The target is a Pseudomonas protein annotated as containing a Rap1a immunity protein domain, and the sequence used may cover only one domain of it.

Target sequence: MLPKIRWAILTVMTMASAQPAFAYTGNDLVDWSRGFDAMQSGGVATWKDGMFVGYVAGVAETVNGVIYCPKREPTHLQNAAIVAKQLKANPEVWAEDASVIVVTALRSVAPCPKP

The site combines helical residues, including V63, Q86, V93, V100, I101, V103, T104 and R107, with loop residues such as I67, E96, D97 and the stretch from P111 to P115. The binder is a nanobody, numbered sequentially along its chain rather than by an antibody convention.

Starting nanobody: QVQLQESGGGLVQAGGSLRLSCAASGTDYIFLYMGWYRQAPGKERELVAGITVFGSTNYADSVKSRFTISRDNAKNTVYLQMNSLKPEDTAVYYCAAKLSFFTGEAYWGQGTQVTVSS

Predicted structure:
């Protein structure tokens, strides 16, 4: 096995693993959340509602106790509702990464002190 | 009051390396975004590199593969490793950070001079 092949393989894997995955944006959150109010009012849940609630839940769990410190454990639907409200109010940020929009919304209601 | 303090600038020969640091003080909150901008004489300020609290990065095309941004969330500190420096990289480098994407302004450091001699 040539040493150059080993380095080339490592470089390709490192560059591939270092490349960020396609990042969702606020525009994706908006698309997924269009039916969210209707669903909460007794409408039929769609797969986009699941994407929206699931994405928000994933971020919320990741930042809970580090960036987002609610006094009581909110439900996943409650966290999604917080994000949906801020999305509607802030169209100017829809091109930003979805993850930072979610965190901005959640921290605005329950920030943590510096660790 | 939020303050950003840059360090690590200076004079270096072309092909050399520098590591910039920017430490935040005056807030208990982790910045959701930190980044480096630069301004050469007679030019507009331009983004060099940015990093989110989750580690997602973006780079100006002119510095890709040569510069690496990183951060330490516990210290609210952002770093810029600058390798293979060119005279064109000569500028004042500014640290910037955001606590919120909905309201509030970006915070800026005072700048640190980077000079790359040929």
């Amino acid at each position: 096995m040539l040493p150059k092949i080993r380095w080339a393989i490592l470089t390709v894997m490192t560059m591939a693993s270092a490349q960020p995955a396609f990042a969702y944006t606020g525009n994706d959150l908006v698309d997924w959340s269009r039916g969210f109010d209707a669903m909460q009012s007794g409408g039929v849940a769609t797969w986009k509602d699941g994407m929206f609630v699931g994405y928000v839940a994933g971020v919320a769990e990741t930042v809970n106790g580090v960036i987002y410190c609610p006094k009581r454990e909110p439900t996943h639907l409650q966290n999604a509702a917080i994000v949906a409200k801020q999305l509607k109010a802030n169209p100017e940020v829809w091109a930003e990464d979805a993850s930072v929009i979610v965190v901005t919304a959640l921290r605005s209601v329950a920030p943590c002190p510096k660790p | 009051q939020v303050q950003l303090q840059e360090s690590g600038g200076g004079l270096v020969q072309a092909g050399g390396s520098l590591r910039l640091s920017c430490a935040a003080s005056g807030t208990d909150y982790i910045f959701l975004y930190m980044g480096w901008y630069r301004q050469a004489p007679g030019k507009e300020r331009e983004l060099v590199a940015g990093i989110t609290v989750f580690g997602s990065t973006n780079y100006a095309d002119s510095v890709k593969s040569r510069f690496t941004i990183s951060r330490d969330n516990a210290k609210n500190t952002v770093y810029l490793q600058m390798n293979s420096l060119k005279p064109e990289d000569t500028a004042v480098y500014y640290c910037a950070a955001k606590l919120s994407f909905f309201t509030g302004e970006a915070y800026w450091g005072q700048g640190t001079q980077v000079t790359v001699s040929s």

All structures and outcomes described here are computed, and none rests on a binding measurement. Each trial makes one or more replacements in the parent, the best design up to that point, and is compared with it.

Trial 1 makes Y29L/T52R. In the starting nanobody, Y29 in CDR1 rests on target P111, and T52 in CDR2 lies against target V100. Predicted affinity rises, and the variant becomes the parent. L29 now packs against target R107, while R52 keeps the V100 contact and forms salt bridges with target E96 and D97. Either the new packing or the charge pairing could account for the gain.

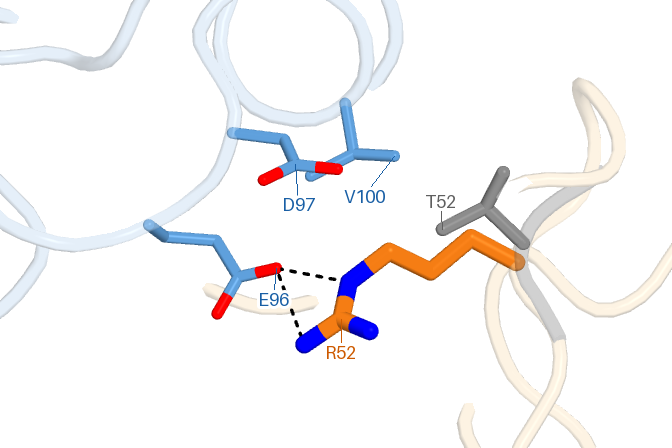
T52R near target E96, D97 and V100, with the old side chain gray, the new one orange and target residues blue. Each close-up shows one of several predicted models, with close polar atoms joined by dashes; the discussion ignores those that don't recur across predictions.

Trial 2 changes the same CDR2 position with R52N, replacing the arginine that touches target V100 and pairs with E96 and D97. The modelled interaction gets stronger, so N52 is carried forward. Asparagine retains only the V100 contact, which does not explain the improvement. Exposed salt bridges may repay little of the cost of desolvating and immobilizing a long arginine.

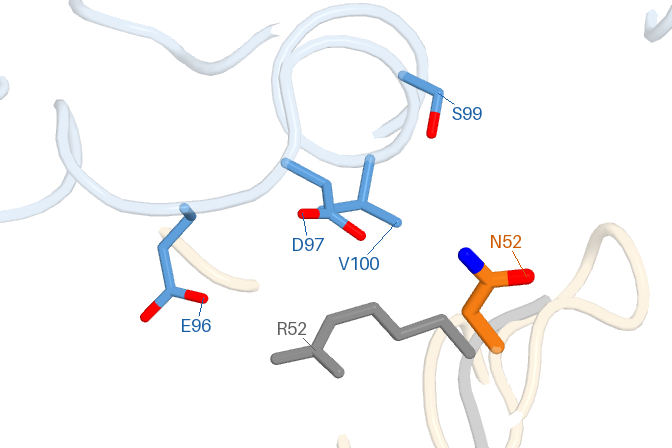
R52N with target E96, D97, S99 and V100.

Trial 3 combines D28F/F101P. Binder D28 in CDR1 lies against target K114 and shares a backbone hydrogen bond with it, while F101 in CDR3 covers target E96 and V100. Predicted affinity falls sharply, and the model cannot place the nanobody with confidence. Proline may distort CDR3 as well as remove packing surface, but the two effects cannot be separated from that of D28F.

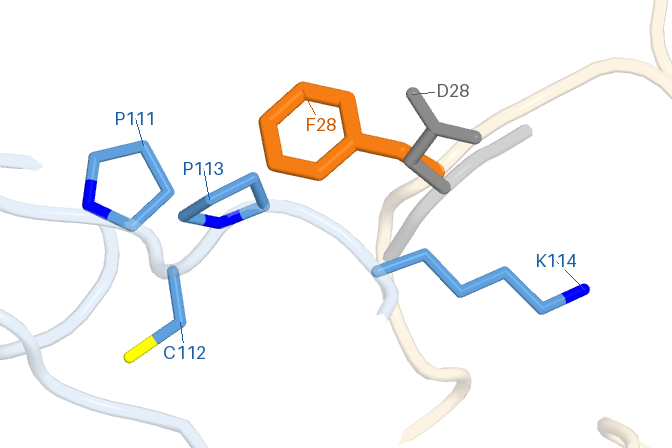
D28F overlaid on the parent's pose, beside target P111, C112, P113 and K114.

In trial 4, L32D replaces a CDR1 leucine that sits against target V103, T104 and R107. The modelled interaction gets much weaker, with no reliable binding position. Although R107 offers a positive charge nearby, burying a carboxylate against valine and threonine is probably too costly.

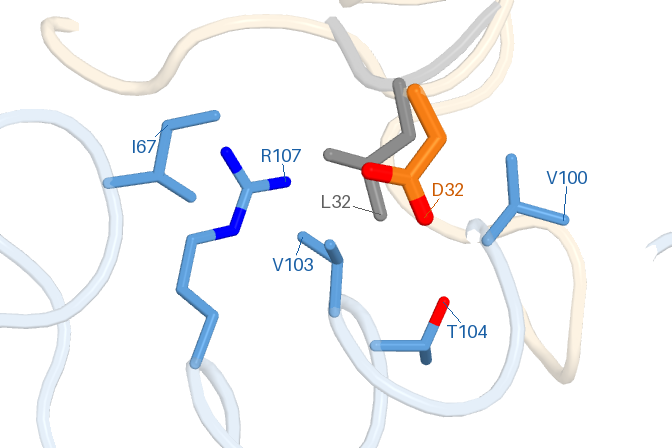
L32D overlaid on the parent's pose, among target V100, V103, T104 and R107.

Trial 5 enlarges neighboring CDR2 residues with N52Y/V53W. In the parent, N52 touches target V100 and V53 touches target I67. A large fall in predicted affinity follows, and the placement becomes uncertain. Adjacent aromatic rings may be more than this space can hold, though either replacement alone could be responsible.

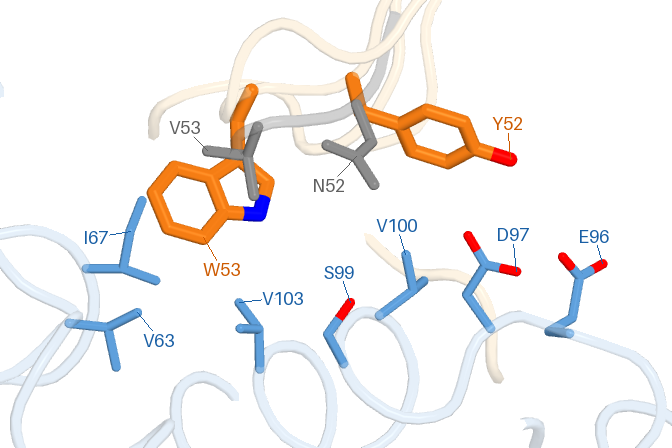
N52Y/V53W near target V63, I67, D97 and V100.

Trial 6 applies D28P/I30A to CDR1, where the backbones of D28 and I30 hydrogen-bond to target K114 and R107, respectively. The modelled interaction is far weaker, and no dependable pose emerges. Proline restricts the backbone and lacks an amide hydrogen, while alanine removes nonpolar bulk, so either might unsettle the loop that presents these bonds.

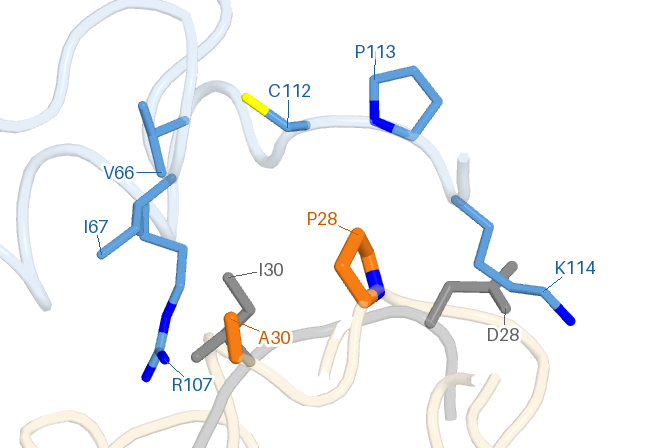
D28P/I30A with target I67, R107, P113 and K114.

Trial 7 tests F54S in CDR2, whose phenyl ring lies across target V63, S99 and V103. Predicted affinity falls steeply, and the complex is no longer confidently modelled. A small, polar serine presumably leaves this largely hydrophobic patch uncovered.

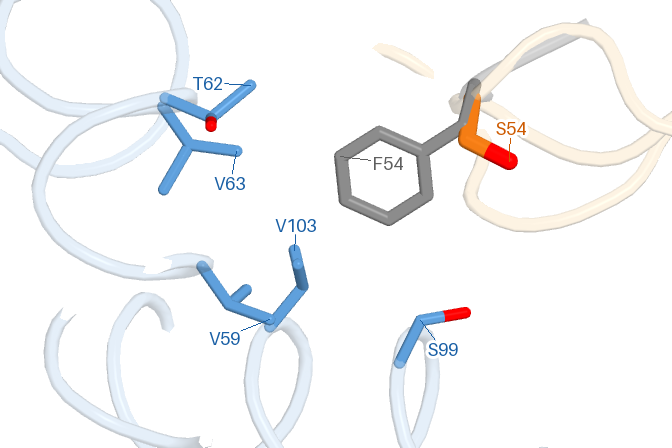
F54S overlaid on the parent's pose, facing target V63, S99 and V103.

Trial 8 alters CDR3 with F101L/F102G. Binder F101 contacts target E96 and V100, and F102 nestles among target Q86, N90, V93, I101, T104 and A105. The result is a much weaker modelled interaction, without a trustworthy pose. Loss of the extensively packed F102 ring is the likelier cause, although this pair does not isolate it.

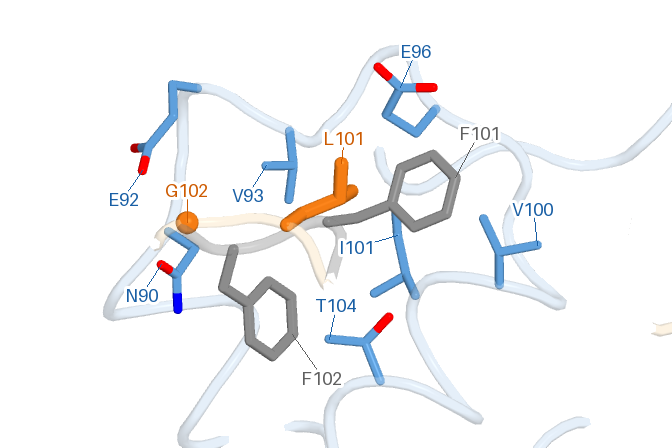
F101L/F102G overlaid on the parent's pose, near target N90, V93, V100, I101 and T104.

Trial 9 pairs L32N/L99I. Binder L32 packs against target V103, T104 and R107, and binder L99 in CDR3 hydrogen-bonds to R107 through its backbone. Predicted affinity falls a long way, leaving the binding position unresolved. A polar residue at 32 may be unsuitable even without a charge, but the branching of isoleucine close to the backbone could also disturb CDR3.

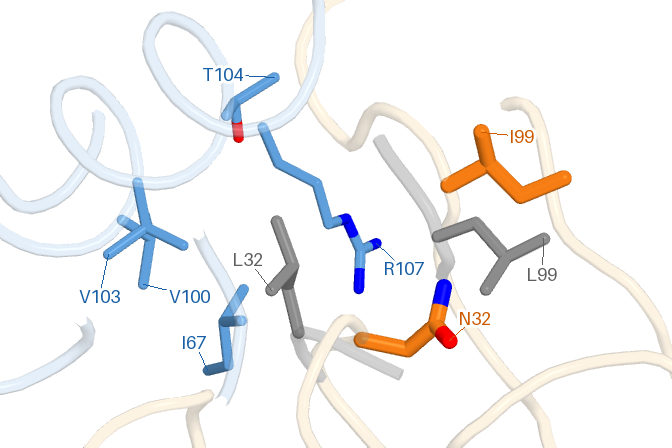
L32N/L99I overlaid on the parent's pose, beside target V103, T104 and R107.

In trial 10, F101G removes the CDR3 side chain that covers target E96 and V100. The modelled interaction gets substantially weaker, and the nanobody has no well-defined placement. Glycine offers almost no packing surface and may also loosen the loop next to binder F102.

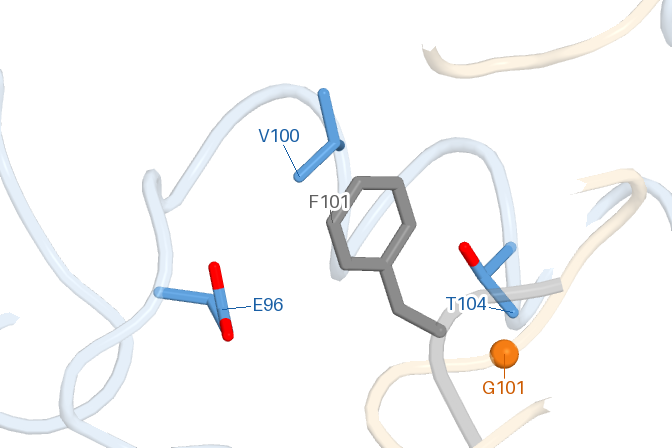
F101G overlaid on the parent's pose, with target E96, V100 and T104.

Trial 11 introduces F101L/G104P in CDR3. Binder F101 lies against target E96 and V100, whereas binder G104 has no persistent target contact. Predicted affinity rises, and both replacements enter the parent. L101 keeps the old contacts and also reaches target I101 and T104, while binder L32 gains a contact with V100. P104 stays clear of the target. Leucine may fit the helix better, or proline may stiffen the loop, and the credit cannot be divided. Tolerance of leucine here points further to F102G as the problem in trial 8.

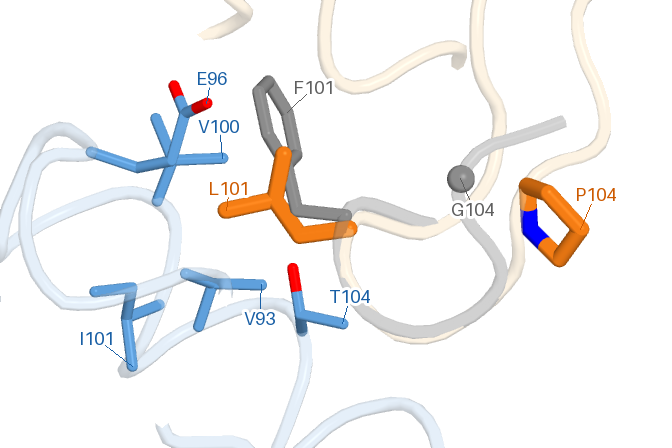
F101L/G104P near target E96, V100, I101 and T104.

Trial 12 makes D28W in CDR1. The aspartate now touches target P113 and K114, with its backbone hydrogen-bonded to K114. The modelled interaction gets stronger, and W28 is retained. Tryptophan spreads over target P113, K114 and P115 and hydrogen-bonds to the backbone of C112 in place of K114, while binder I30 gains packing against target I67. The broad indole probably suits the proline rings and the nonpolar part of the lysine.

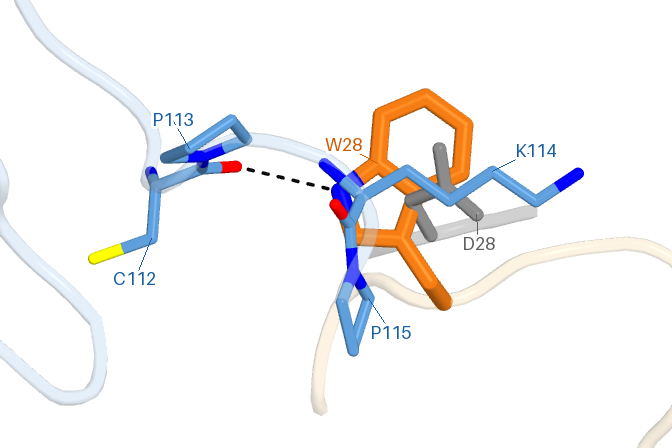
D28W against target C112, P113, K114 and P115.

Trial 13 examines L101T, replacing the binder leucine that contacts target E96, V100, I101 and T104. Predicted affinity falls heavily. The nanobody adopts a different pose in which T101 makes no lasting target contact. Threonine is probably too short and polar for a position that accepts leucine or phenylalanine.

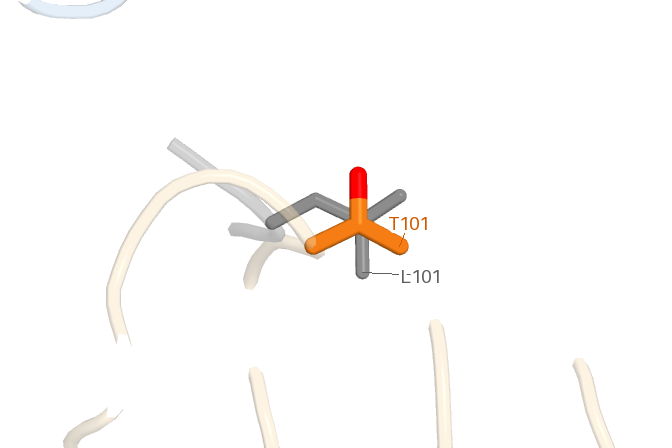
L101T, with the parent overlaid on the variant's pose and no target residue close enough to draw.

In trial 14, L32Q replaces the CDR1 leucine, which in this parent rests on target V100, T104 and R107. A much weaker modelled interaction results. The pose changes, and Q32 keeps only the V100 contact. Together with the aspartate and asparagine variants, this suggests that the position needs a nonpolar side chain.

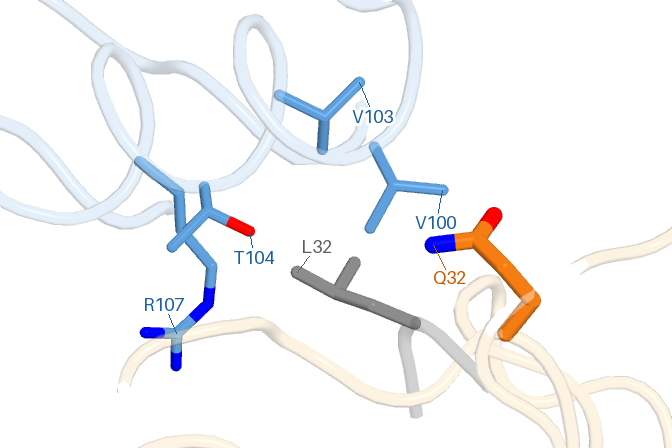
L32Q with target V100, V103, T104 and R107.

Trial 15 makes L99W in CDR3, at the residue whose backbone hydrogen-bonds to target R107. Predicted affinity falls considerably. W99 keeps that bond and adds packing against R107, but binder L29 loses its own R107 contact and binder F102 loses target I101. The larger ring apparently gains its contact by displacing more useful ones.

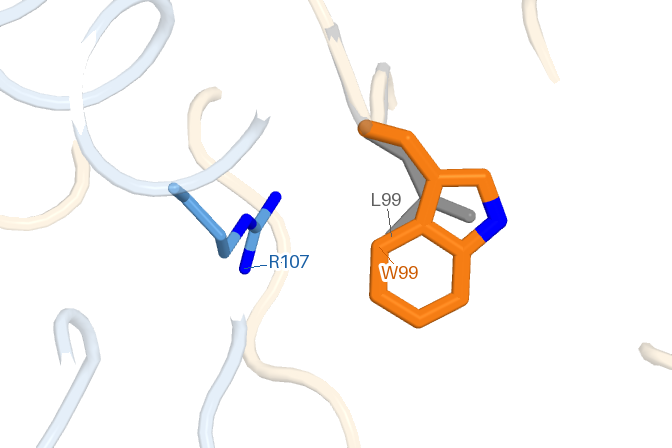
L99W beside target R107.

Trial 16 tests F102I, exchanging the CDR3 ring that sits among target Q86, N90, V93, I101, T104 and A105. The modelled interaction gets far weaker, and no convincing pose is found. Hydrophobicity alone seems insufficient, as the smaller, branched isoleucine is unlikely to fill the space as a flat ring does.

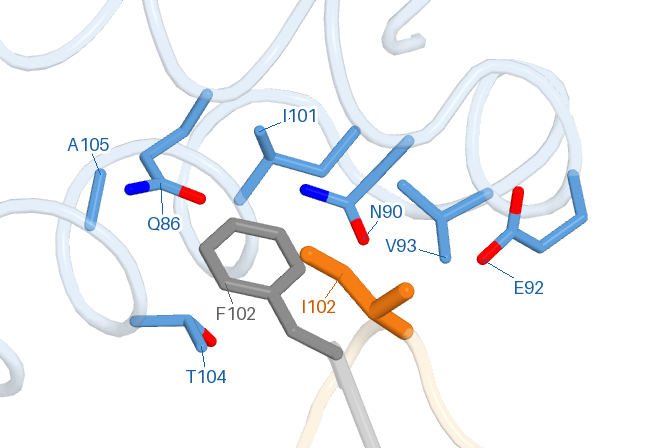
F102I overlaid on the parent's pose, among target Q86, N90, V93, I101, T104 and A105.

Trial 17 makes N52M in CDR2. In the current parent, the asparagine touches target V100 and hydrogen-bonds to D97. There is a large fall in predicted affinity. M52 has no consistent target contact, binder Y33 loses D97 and V100, and binder L101 loses target I101. Methionine cannot reproduce the amide's hydrogen bonding, and its length may disturb its neighbors.

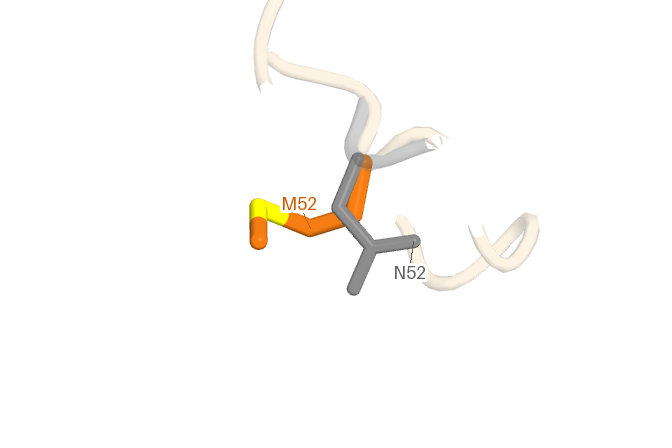
N52M, with the parent overlaid on the variant's pose and no target residue near enough to show.

In trial 18, F54I replaces the CDR2 ring covering target V63, S99 and V103. The modelled interaction gets markedly weaker, and the binding position is again uncertain. Since neither serine nor isoleucine substitutes well, the patch probably calls for the breadth of an aromatic ring.

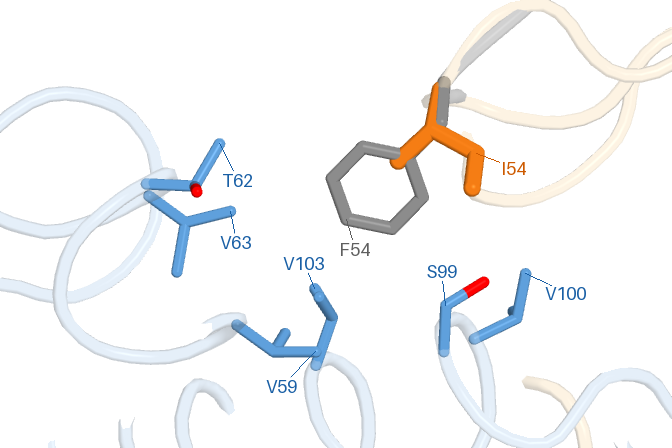
F54I overlaid on the parent's pose, near target V63, S99 and V103.

Trial 19 makes Y33W in CDR1, where tyrosine hydrogen-bonds to target D97 and touches V100. Predicted affinity is essentially unchanged, and the parent keeps Y33. W33 forms no stable contact with the target, which suggests that the tyrosine's contacts contribute little or are offset in a way the contacts do not reveal.

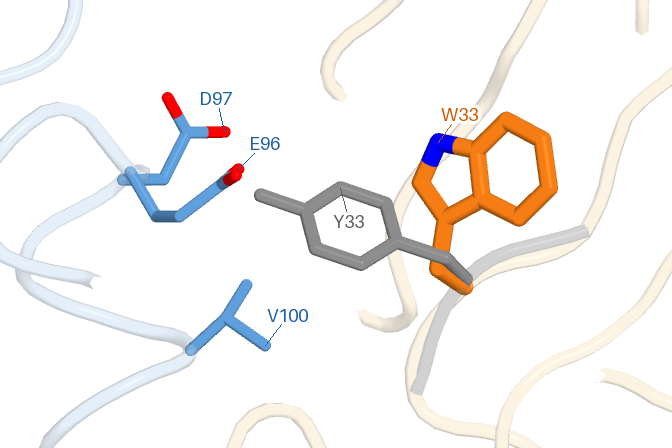
Y33W near target E96, D97 and V100.

The best design is the variant from trial 12, which carries D28W/Y29L/T52N/F101L/G104P relative to the start. Its interface is confidently modelled, and its predicted affinity is far higher than that of the starting nanobody.

Final nanobody: QVQLQESGGGLVQAGGSLRLSCAASGTWLIFLYMGWYRQAPGKERELVAGINVFGSTNYADSVKSRFTISRDNAKNTVYLQMNSLKPEDTAVYYCAAKLSLFTPEAYWGQGTQVTVSS

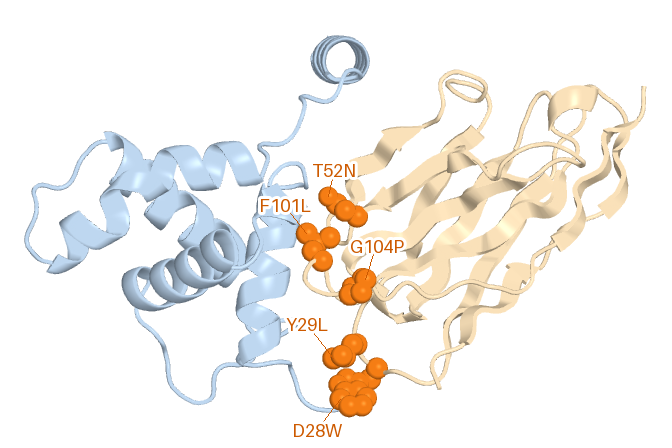
The final complex, with the target pale blue, the binder pale orange and side chains that differ from the start shown as orange spheres.

The predictions favor a binder that covers the target helix from S99 to R107 with well-fitted nonpolar side chains. Phenylalanine is preferred at binder 54, over target V63 and V103, and at binder 102, between target Q86, V93, I101 and their neighbors. Leucine suits binder 32 and 101, both against target V100 and T104. At the edges, the models favor tryptophan at binder 28 on the target's P113 to P115 loop and a compact, polar asparagine at 52 beside target D97. Target R107 receives backbone hydrogen bonds from binder I30 and L99, along with packing from L29. The benefits of L29, L101 and P104 are seen only in paired replacements, and binder 33 accepts either tyrosine or tryptophan.

The changes to avoid, by these predictions, are polar or charged residues at binder 32, glycine or threonine at 101, loss of the ring at 54 or 102, methionine at 52 and tryptophan at 99. An added salt bridge or packing contact does not by itself mean higher predicted affinity, particularly when it costs packing elsewhere.